The binder covers a mixed charged and aromatic surface of a GCN5-related N-acetyltransferase, where loops and short helical stretches surround exposed strands. It is a three-helix minibinder of 70 residues. All structures and binding outcomes here are computed predictions, not laboratory measurements.

Target sequence: MARPLPWVMPILVPPSERYKVSFLDAVREAQAAGSGLGDTLSWDVAALEADFPAFLESLRRFEPGRELPPGYVHAEARWLVDGDTYLGRVSIRHTLNDRLREFGGHIGYEVRPSARRRGYATLALRLALERARELGLMRVLVTCDVDNLGSRGVIEANGGELEGEFQLDFYEKPIRRYWVSLS

Starting binder sequence: MNKYLEEIYYKMEQIFGSDEEFFRMLKKLEKEVKEEFGEGALKEDEFYKEVLKKYDKFRKEFDKKFGKNK

The predicted pose of the binder on its target:
């Protein structure tokens, strides 16, 4: 009986030069589609390509050891990758300030447009939750717009329990806040 | 990237969980600046400096309503 092929599964890694080509392609992809993480649509791809190490350093701006303004929390960026292929990214806040407790939560995630609808967002959140457990978090707040059925599915597949739906004065739609227990 | 826009992104990481939420807020503030000063009336630096001012005002109002910050 033939052995199964080695299982190759995407992993979360620190951003690095290894993924430069694939990452820049993902940025171009998102910009062409008008879809992506907020700053993705503002990046100057030529500038990123010209000094990718500076860009990578900028992604570390909230890491532990950095001096931050009062009320700011530390956070880390991670990339979801398969081999040399960039698939998406996560942001993991190590604690919550009042703003993040009300709105942004611990974890944000994105999958590049061409990789969507293949379970990668669910995997990205699962791996980010494993990292949050390593950081000592006992529970994790993840939020989404009330009408974002994709994100609701991703969070619920990862054991999210709905806190409620909240309308914030400055925001156009209600949001859902979910808690994921890590114990 | 424009230095004021970079500062807005830096600050927004501490509030928003998804980039669609961030993008909508940024576009709302850009629209408000355009309505106040006229489309095309400000050069890019001046434009994003005004956007940053509106963001800082929003953040202060957010803290009053929801925060227990000092």
């Amino acid at each position: 009986m033939a052995r199964p092929l080695p299982w190759v599964m995407p992993i979360l890694v620190p951003p690095s030069e290894r993924y430069k080509v694939s990452f820049l392609d993902a940025v171009r992809e998102a910009q062409a589609a008008g879809s992506g993480l907020g700053d993705t649509l503002s990046w100057d791809v030529a500038a990123l390509e010209a000094d990718f190490p500076a860009f990578l350093e900028s992604l570390r701006r909230f890491e532990p050891g950095r001096e931050l303004p009062p009320g700011y929390v530390h956070a880390e960026a991670r990339w979801l990758v398969d081999g040399d292929t960039y698939l998406g990214r996560v942001s993991i806040r190590h604690t919550l300030n009042d703003r993040l407790r009300e709105f942004g939560g611990h974890i944000g995630y994105e999958v590049r447009p061409s990789a969507r609808r293949r379970g990668y967002a669910t995997l990205a959140l699962r791996l980010a939750l494993e990292r949050a457990r390593e950081l000592g978090l006992m529970r994790v707040l993840v939020t989404c717009d009330v009408d974002n059925l994709g994100s609701r599915g991703v969070i619920e597949a990862n054991g999210g329990e709905l806190e409620g739906e909240f309308q914030l004065d400055f925001y156009e739609k209600p949001i859902r806040r979910y808690w994921v227990s890590l114990s | 990237m424009n230095k004021y826009l970079e500062e807005i992104y830096y600050k927004m990481e501490q509030i928003f969980g998804s980039d669609e939420e961030f993008f909508r807020m940024l576009k709302k503030l850009e629209k408000e600046v355009k309505e106040e000063f006229g489309e095309g009336a400000l050069k890019e630096d001046e434009f994003y400096k005004e956007v940053l001012k509106k963001y800082d005002k929003f953040r202060k109002e957010f803290d009053k309503k929801f925060g227990k910050n000092k």

Each variant is compared with the working design, the best sequence up to that point.

## Variant 1: D19P

Binder Asp19, in helix 2, rests against target Leu37 and Gly38 and forms a salt bridge with target Arg89. D19P is predicted to impair binding severely, and the variant cannot be placed reliably on the target. Proline removes both the charge and the backbone NH, so a lost salt bridge or a distorted helix could be responsible.

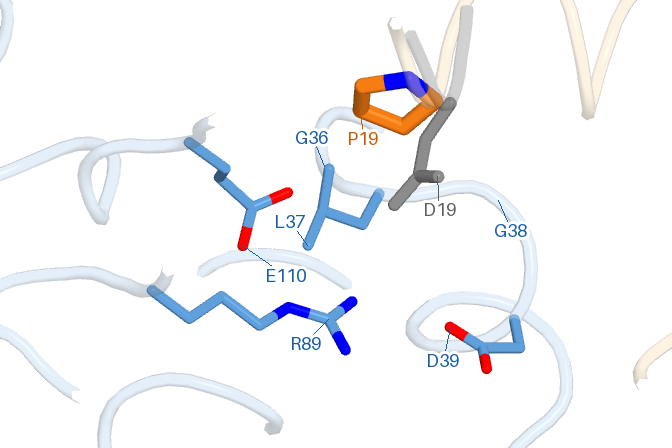
D19P overlaid on the earlier pose near target Gly38 and Arg89, with the old side chain gray, the new one orange and target residues blue. Each close-up shows one of several predicted models, with close polar atoms joined by dashes; the text follows the consensus of the predictions, so the two can differ.

## Variant 2: F22S

Binder Phe22, in helix 2, only grazes target Gly38. If F22S is introduced, the predicted result is a large impairment, with no dependable binding mode. So slight a contact does not explain this; the ring may instead support the binder's own fold.

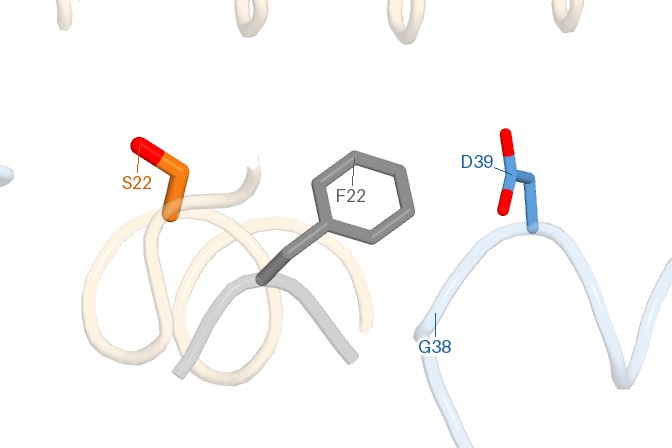
F22S overlaid on the earlier pose, beside target Gly38 and Asp39.

## Variant 3: K65N

Binder Lys65, in helix 3, forms a salt bridge with target Asp169. The computed effect of K65N is neutral, and lysine stays. Asn65 hardly reaches the aspartate, suggesting that this ion pair contributes little.

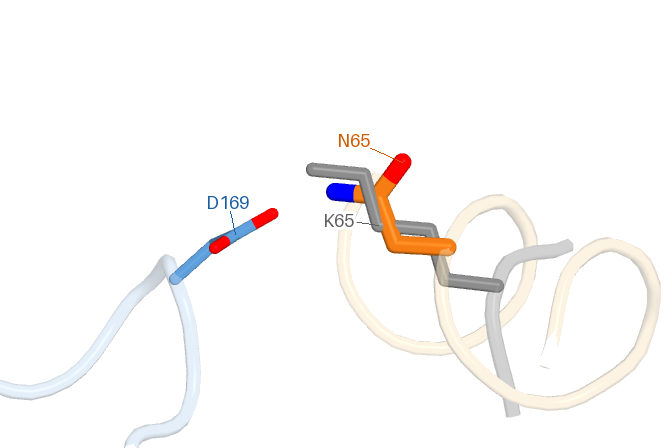
K65N beside target Asp169.

## Variant 4: D19T

Besides pairing with target Arg89, binder Asp19 lies near the like charges of target Asp39 and Glu110. With D19T, the binder is expected to bind far less avidly, and its placement becomes uncertain. Threonine keeps the backbone NH yet fails as proline does, which points to the carboxylate as the important feature despite its acidic neighbors.

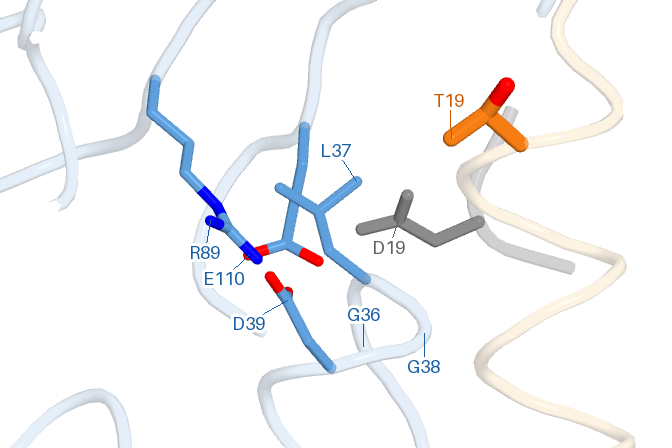
D19T overlaid on the earlier pose, near target Asp39, Arg89 and Glu110.

## Variant 5: E13R

Binder Glu13, in helix 1, touches target Phe62, hydrogen-bonds to target Ser91 and forms a salt bridge with target Arg93. The model suggests that E13R leaves affinity much lower than before. No trustworthy complex emerges, plausibly because a positive charge now occupies a site suited to an acid.

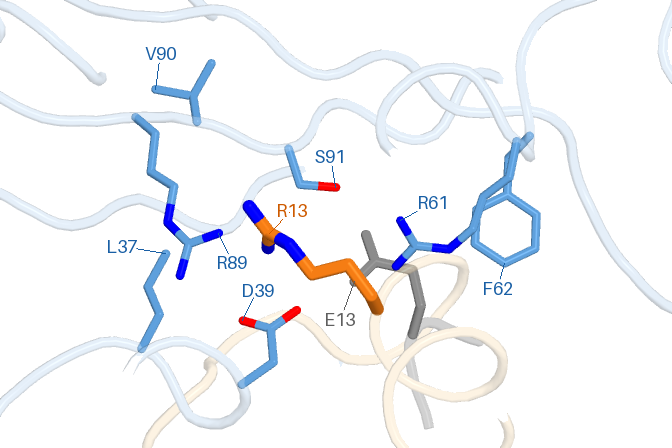
E13R overlaid on the earlier pose, near target Phe62, Arg89 and Ser91.

## Variant 6: F62W

The binder's own Phe62, in helix 3, lies against target Arg99 and Phe170. F62W does not appreciably move predicted binding and is not adopted. Trp62 keeps both partners, while binder Phe66 loses contact with target Leu168. The larger ring appears to fit without adding anything.

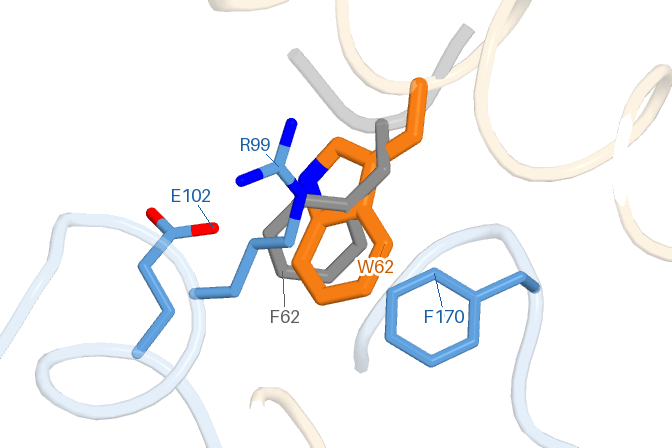
F62W with target Arg99, Glu102 and Phe170.

## Variant 7: D63E

Binder Asp63, in helix 3, forms a salt bridge with target Arg99. If D63E is introduced, the computed verdict is impairment, and the complex is too uncertain for contacts to be read. Since the charge is unchanged, the extra methylene may spoil the pair's geometry.

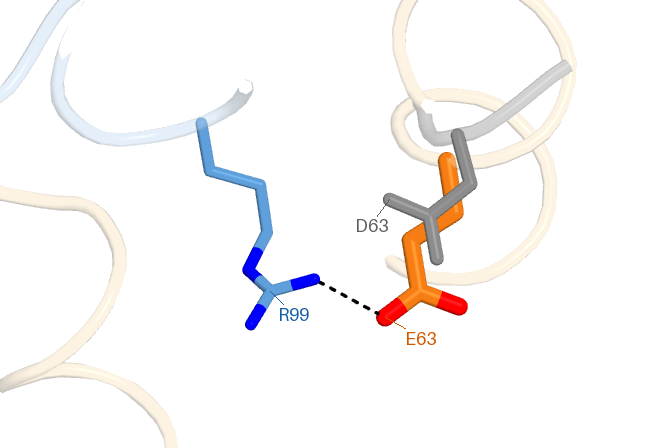
D63E beside target Arg99.

## Variant 8: E21Q

Binder Glu21, in helix 2, sits against target Phe103 and Tyr171, close to the negative charge of target Asp145. The predicted effect of E21Q is favorable, and it enters the working design. Gln21 keeps both aromatic contacts and hydrogen-bonds to the aspartate, although binder Arg59 loses its bond to target Tyr72. A neutral amide of similar size probably relieves repulsion while preserving the fit.

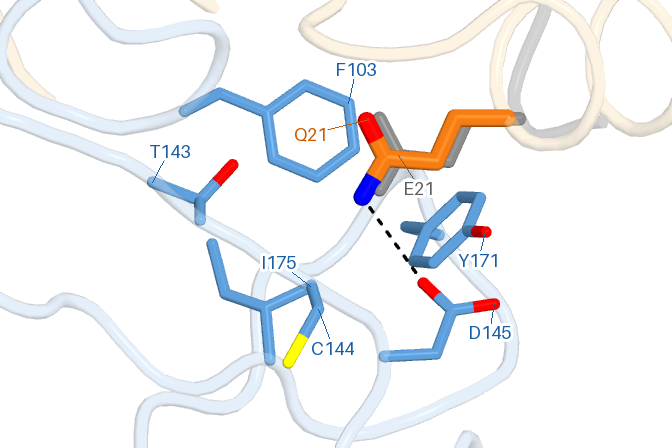
E21Q among target Phe103, Asp145 and Tyr171.

## Variant 9: Q14I

Binder Gln14, in helix 1, nestles against target Phe62 and Tyr72 and hydrogen-bonds to target Asn97 and the backbone of target Val73. With Q14I, the binder is predicted to bind much less avidly and has no reliable placement. Isoleucine cannot make side-chain hydrogen bonds, a likely cause.

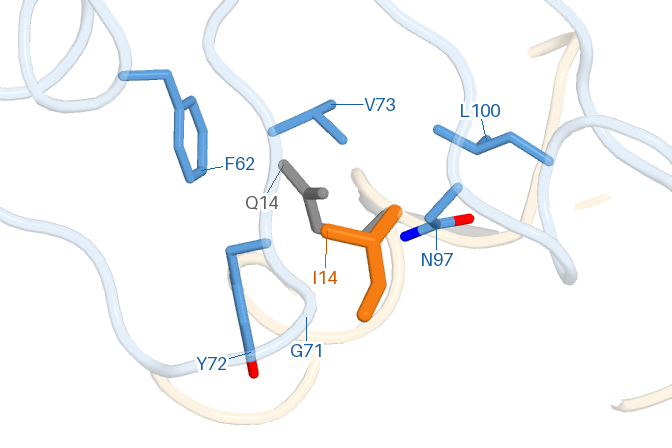
Q14I near target Tyr72, Val73 and Asn97.

## Variant 10: Q14W

Q14W puts a large ring where binder Gln14 meets target Phe62 and Tyr72. The model suggests that this leaves affinity far lower, with the binding mode unresolved. The indole has a hydrogen-bond donor but probably cannot reproduce the slim amide's geometry.

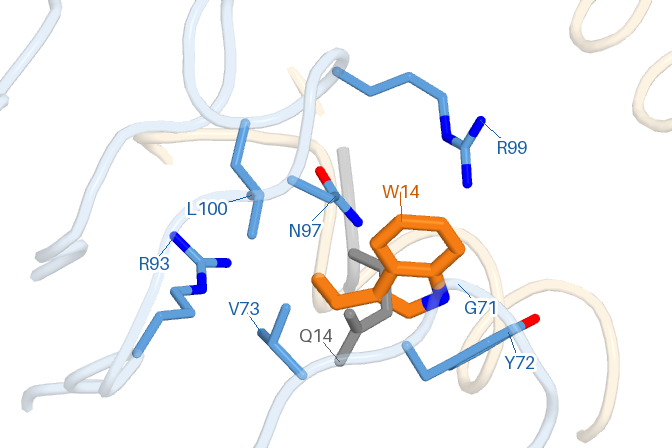
Q14W near target Tyr72, Asn97 and Leu100.

## Variant 11: Q14F

Q14F offers a smaller ring to the same aromatic and polar neighbors of binder Gln14. It sharply impairs predicted binding, again without a credible complex, so glutamine stays. Together, the three replacements suggest that hydrophobic surface cannot stand in for the amide's hydrogen bonds.

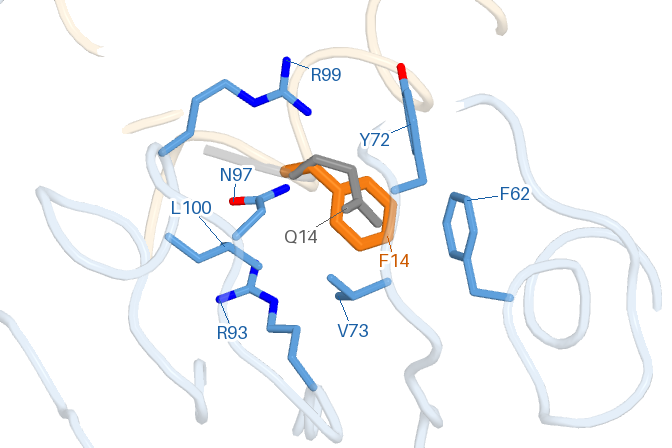
Q14F near target Phe62, Tyr72 and Asn97.

## Variant 12: R24Q

Binder Arg24, in helix 2, forms salt bridges with target Asp145 and Glu172 and a hydrogen bond with target Tyr171, but also lies near target Lys173. If R24Q is introduced, the prediction is essentially no change, and arginine is retained. Gln24 only brushes target Asp145 and Tyr171. Relief of repulsion from the lysine may offset the lost attractions.

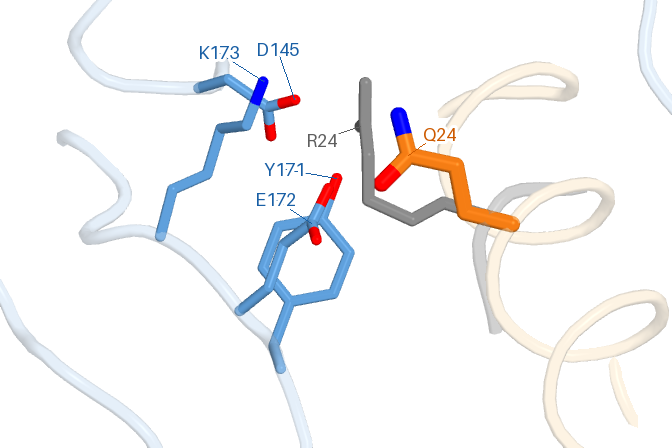
R24Q with target Asp145, Tyr171, Glu172 and Lys173.

## Variant 13: F23T

Binder Phe23, in helix 2, leans on target Gly38 and Leu41. The computed effect of F23T is strongly favorable, and it joins E21Q in the working design. Thr23 hydrogen-bonds to the backbone of target Gly38, and the backbone of binder Lys68 gains a bond to target Asp98. Meanwhile, binder Gln21 loses its bond to target Asp145, and binder Met25 leaves target Phe170. A small hydroxyl-bearing residue probably suits the glycine's accessible backbone better than a bulky ring, though the distant changes may also contribute.

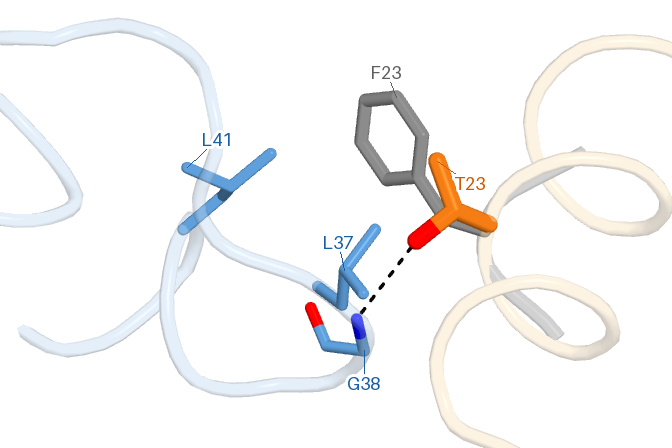
F23T beside target Leu37, Gly38 and Leu41.

## Variant 14: F66Y

Binder Phe66, in helix 3, contacts target Glu102 and Leu168. With F66Y, the binder is expected to bind more avidly, and the substitution is carried forward. Tyr66 keeps both contacts and adds a hydrogen bond to the backbone of target Asp169, the likely source of the gain. Among other shifts, binder Phe62 now meets target Phe103, while binder Phe16 loses target Phe170.

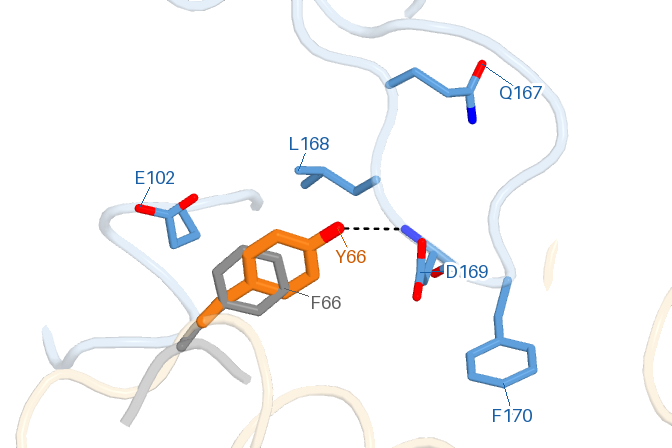
F66Y with target Glu102, Leu168 and Asp169.

## Variant 15: Y66H

Y66H shortens the ring with which binder Tyr66 spans target Glu102, Leu168 and Asp169. The model suggests that this leaves affinity much lower, so tyrosine stays. His66 retains only the glutamate contact, and binder Tyr9, Tyr10 and Phe62 also lose some packing. Histidine seems too small and polar to cover the leucine, as both larger rings do, and too short to make tyrosine's hydrogen bond.

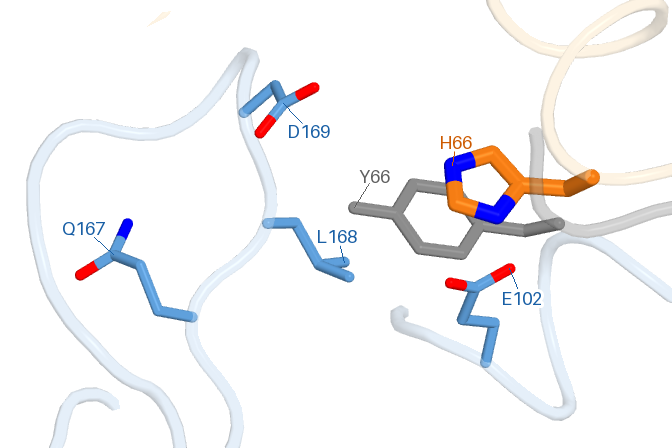
Y66H with target Glu102, Leu168 and Asp169.

## Variant 16: I15M

Binder Ile15, in helix 1, touches target Arg99 and shares a backbone-to-backbone hydrogen bond with target Gly104. I15M leaves predicted binding about the same and is not kept. Met15 preserves both interactions, presumably because either nonpolar side chain can lie along the arginine without moving the backbone.

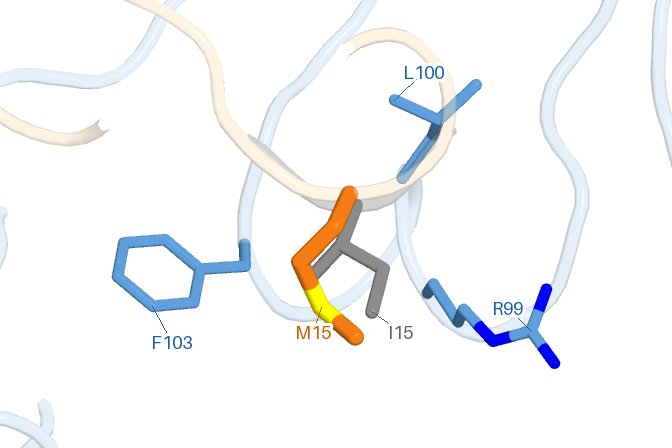
I15M near target Arg99, Leu100 and Phe103.

## Variant 17: E13R

In the working design, now carrying E21Q/F23T/F66Y, binder Glu13 still engages target Phe62, Ser91 and Arg93. If E13R is introduced here, the predicted verdict is impairment, though milder than in the starting design. Arg13 gains a salt bridge with target Asp39 but loses the one with target Arg93 and the hydrogen bond to target Ser91. It also approaches target Arg61 and Arg89, so the new pair apparently cannot compensate for lost bonds and added repulsion.

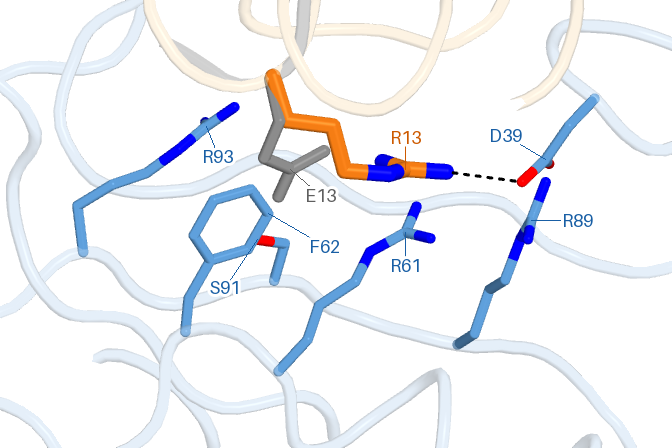
E13R among target Asp39, Arg61, Arg89, Ser91 and Arg93.

## The best design and the target's preferences

The best design overall is E21Q/F23T/F66Y. Its interface is modelled with confidence, and its predicted binding is far better than that of the start.

Final binder sequence: MNKYLEEIYYKMEQIFGSDEQFTRMLKKLEKEVKEEFGEGALKEDEFYKEVLKKYDKFRKEFDKKYGKNK

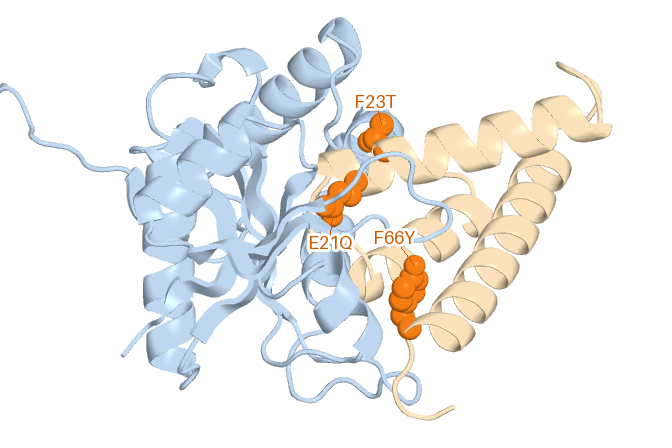
The final complex, with the target pale blue, the binder pale orange and the side chains changed by E21Q/F23T/F66Y as orange spheres.

The predictions favor acids facing the target's arginines: binder Glu13, Asp19 and Asp63 pair with target Arg93, Arg89 and Arg99, respectively. They also favor side chains that hydrogen-bond to the backbone of target loops, namely glutamine at binder position 14, threonine at 23 and tyrosine at 66. Near target Asp145, binder position 21 does better with a neutral amide than an acid, and binder Phe22 is best kept, perhaps for the fold.

The predictions argue against reversing the charge at binder position 13, removing it at 19, lengthening the acid at 63, placing hydrophobic residues at 14 or shrinking the ring at 66. Binder positions 15, 24, 62 and 65 each tolerate the one replacement tried, so they appear to offer the most freedom.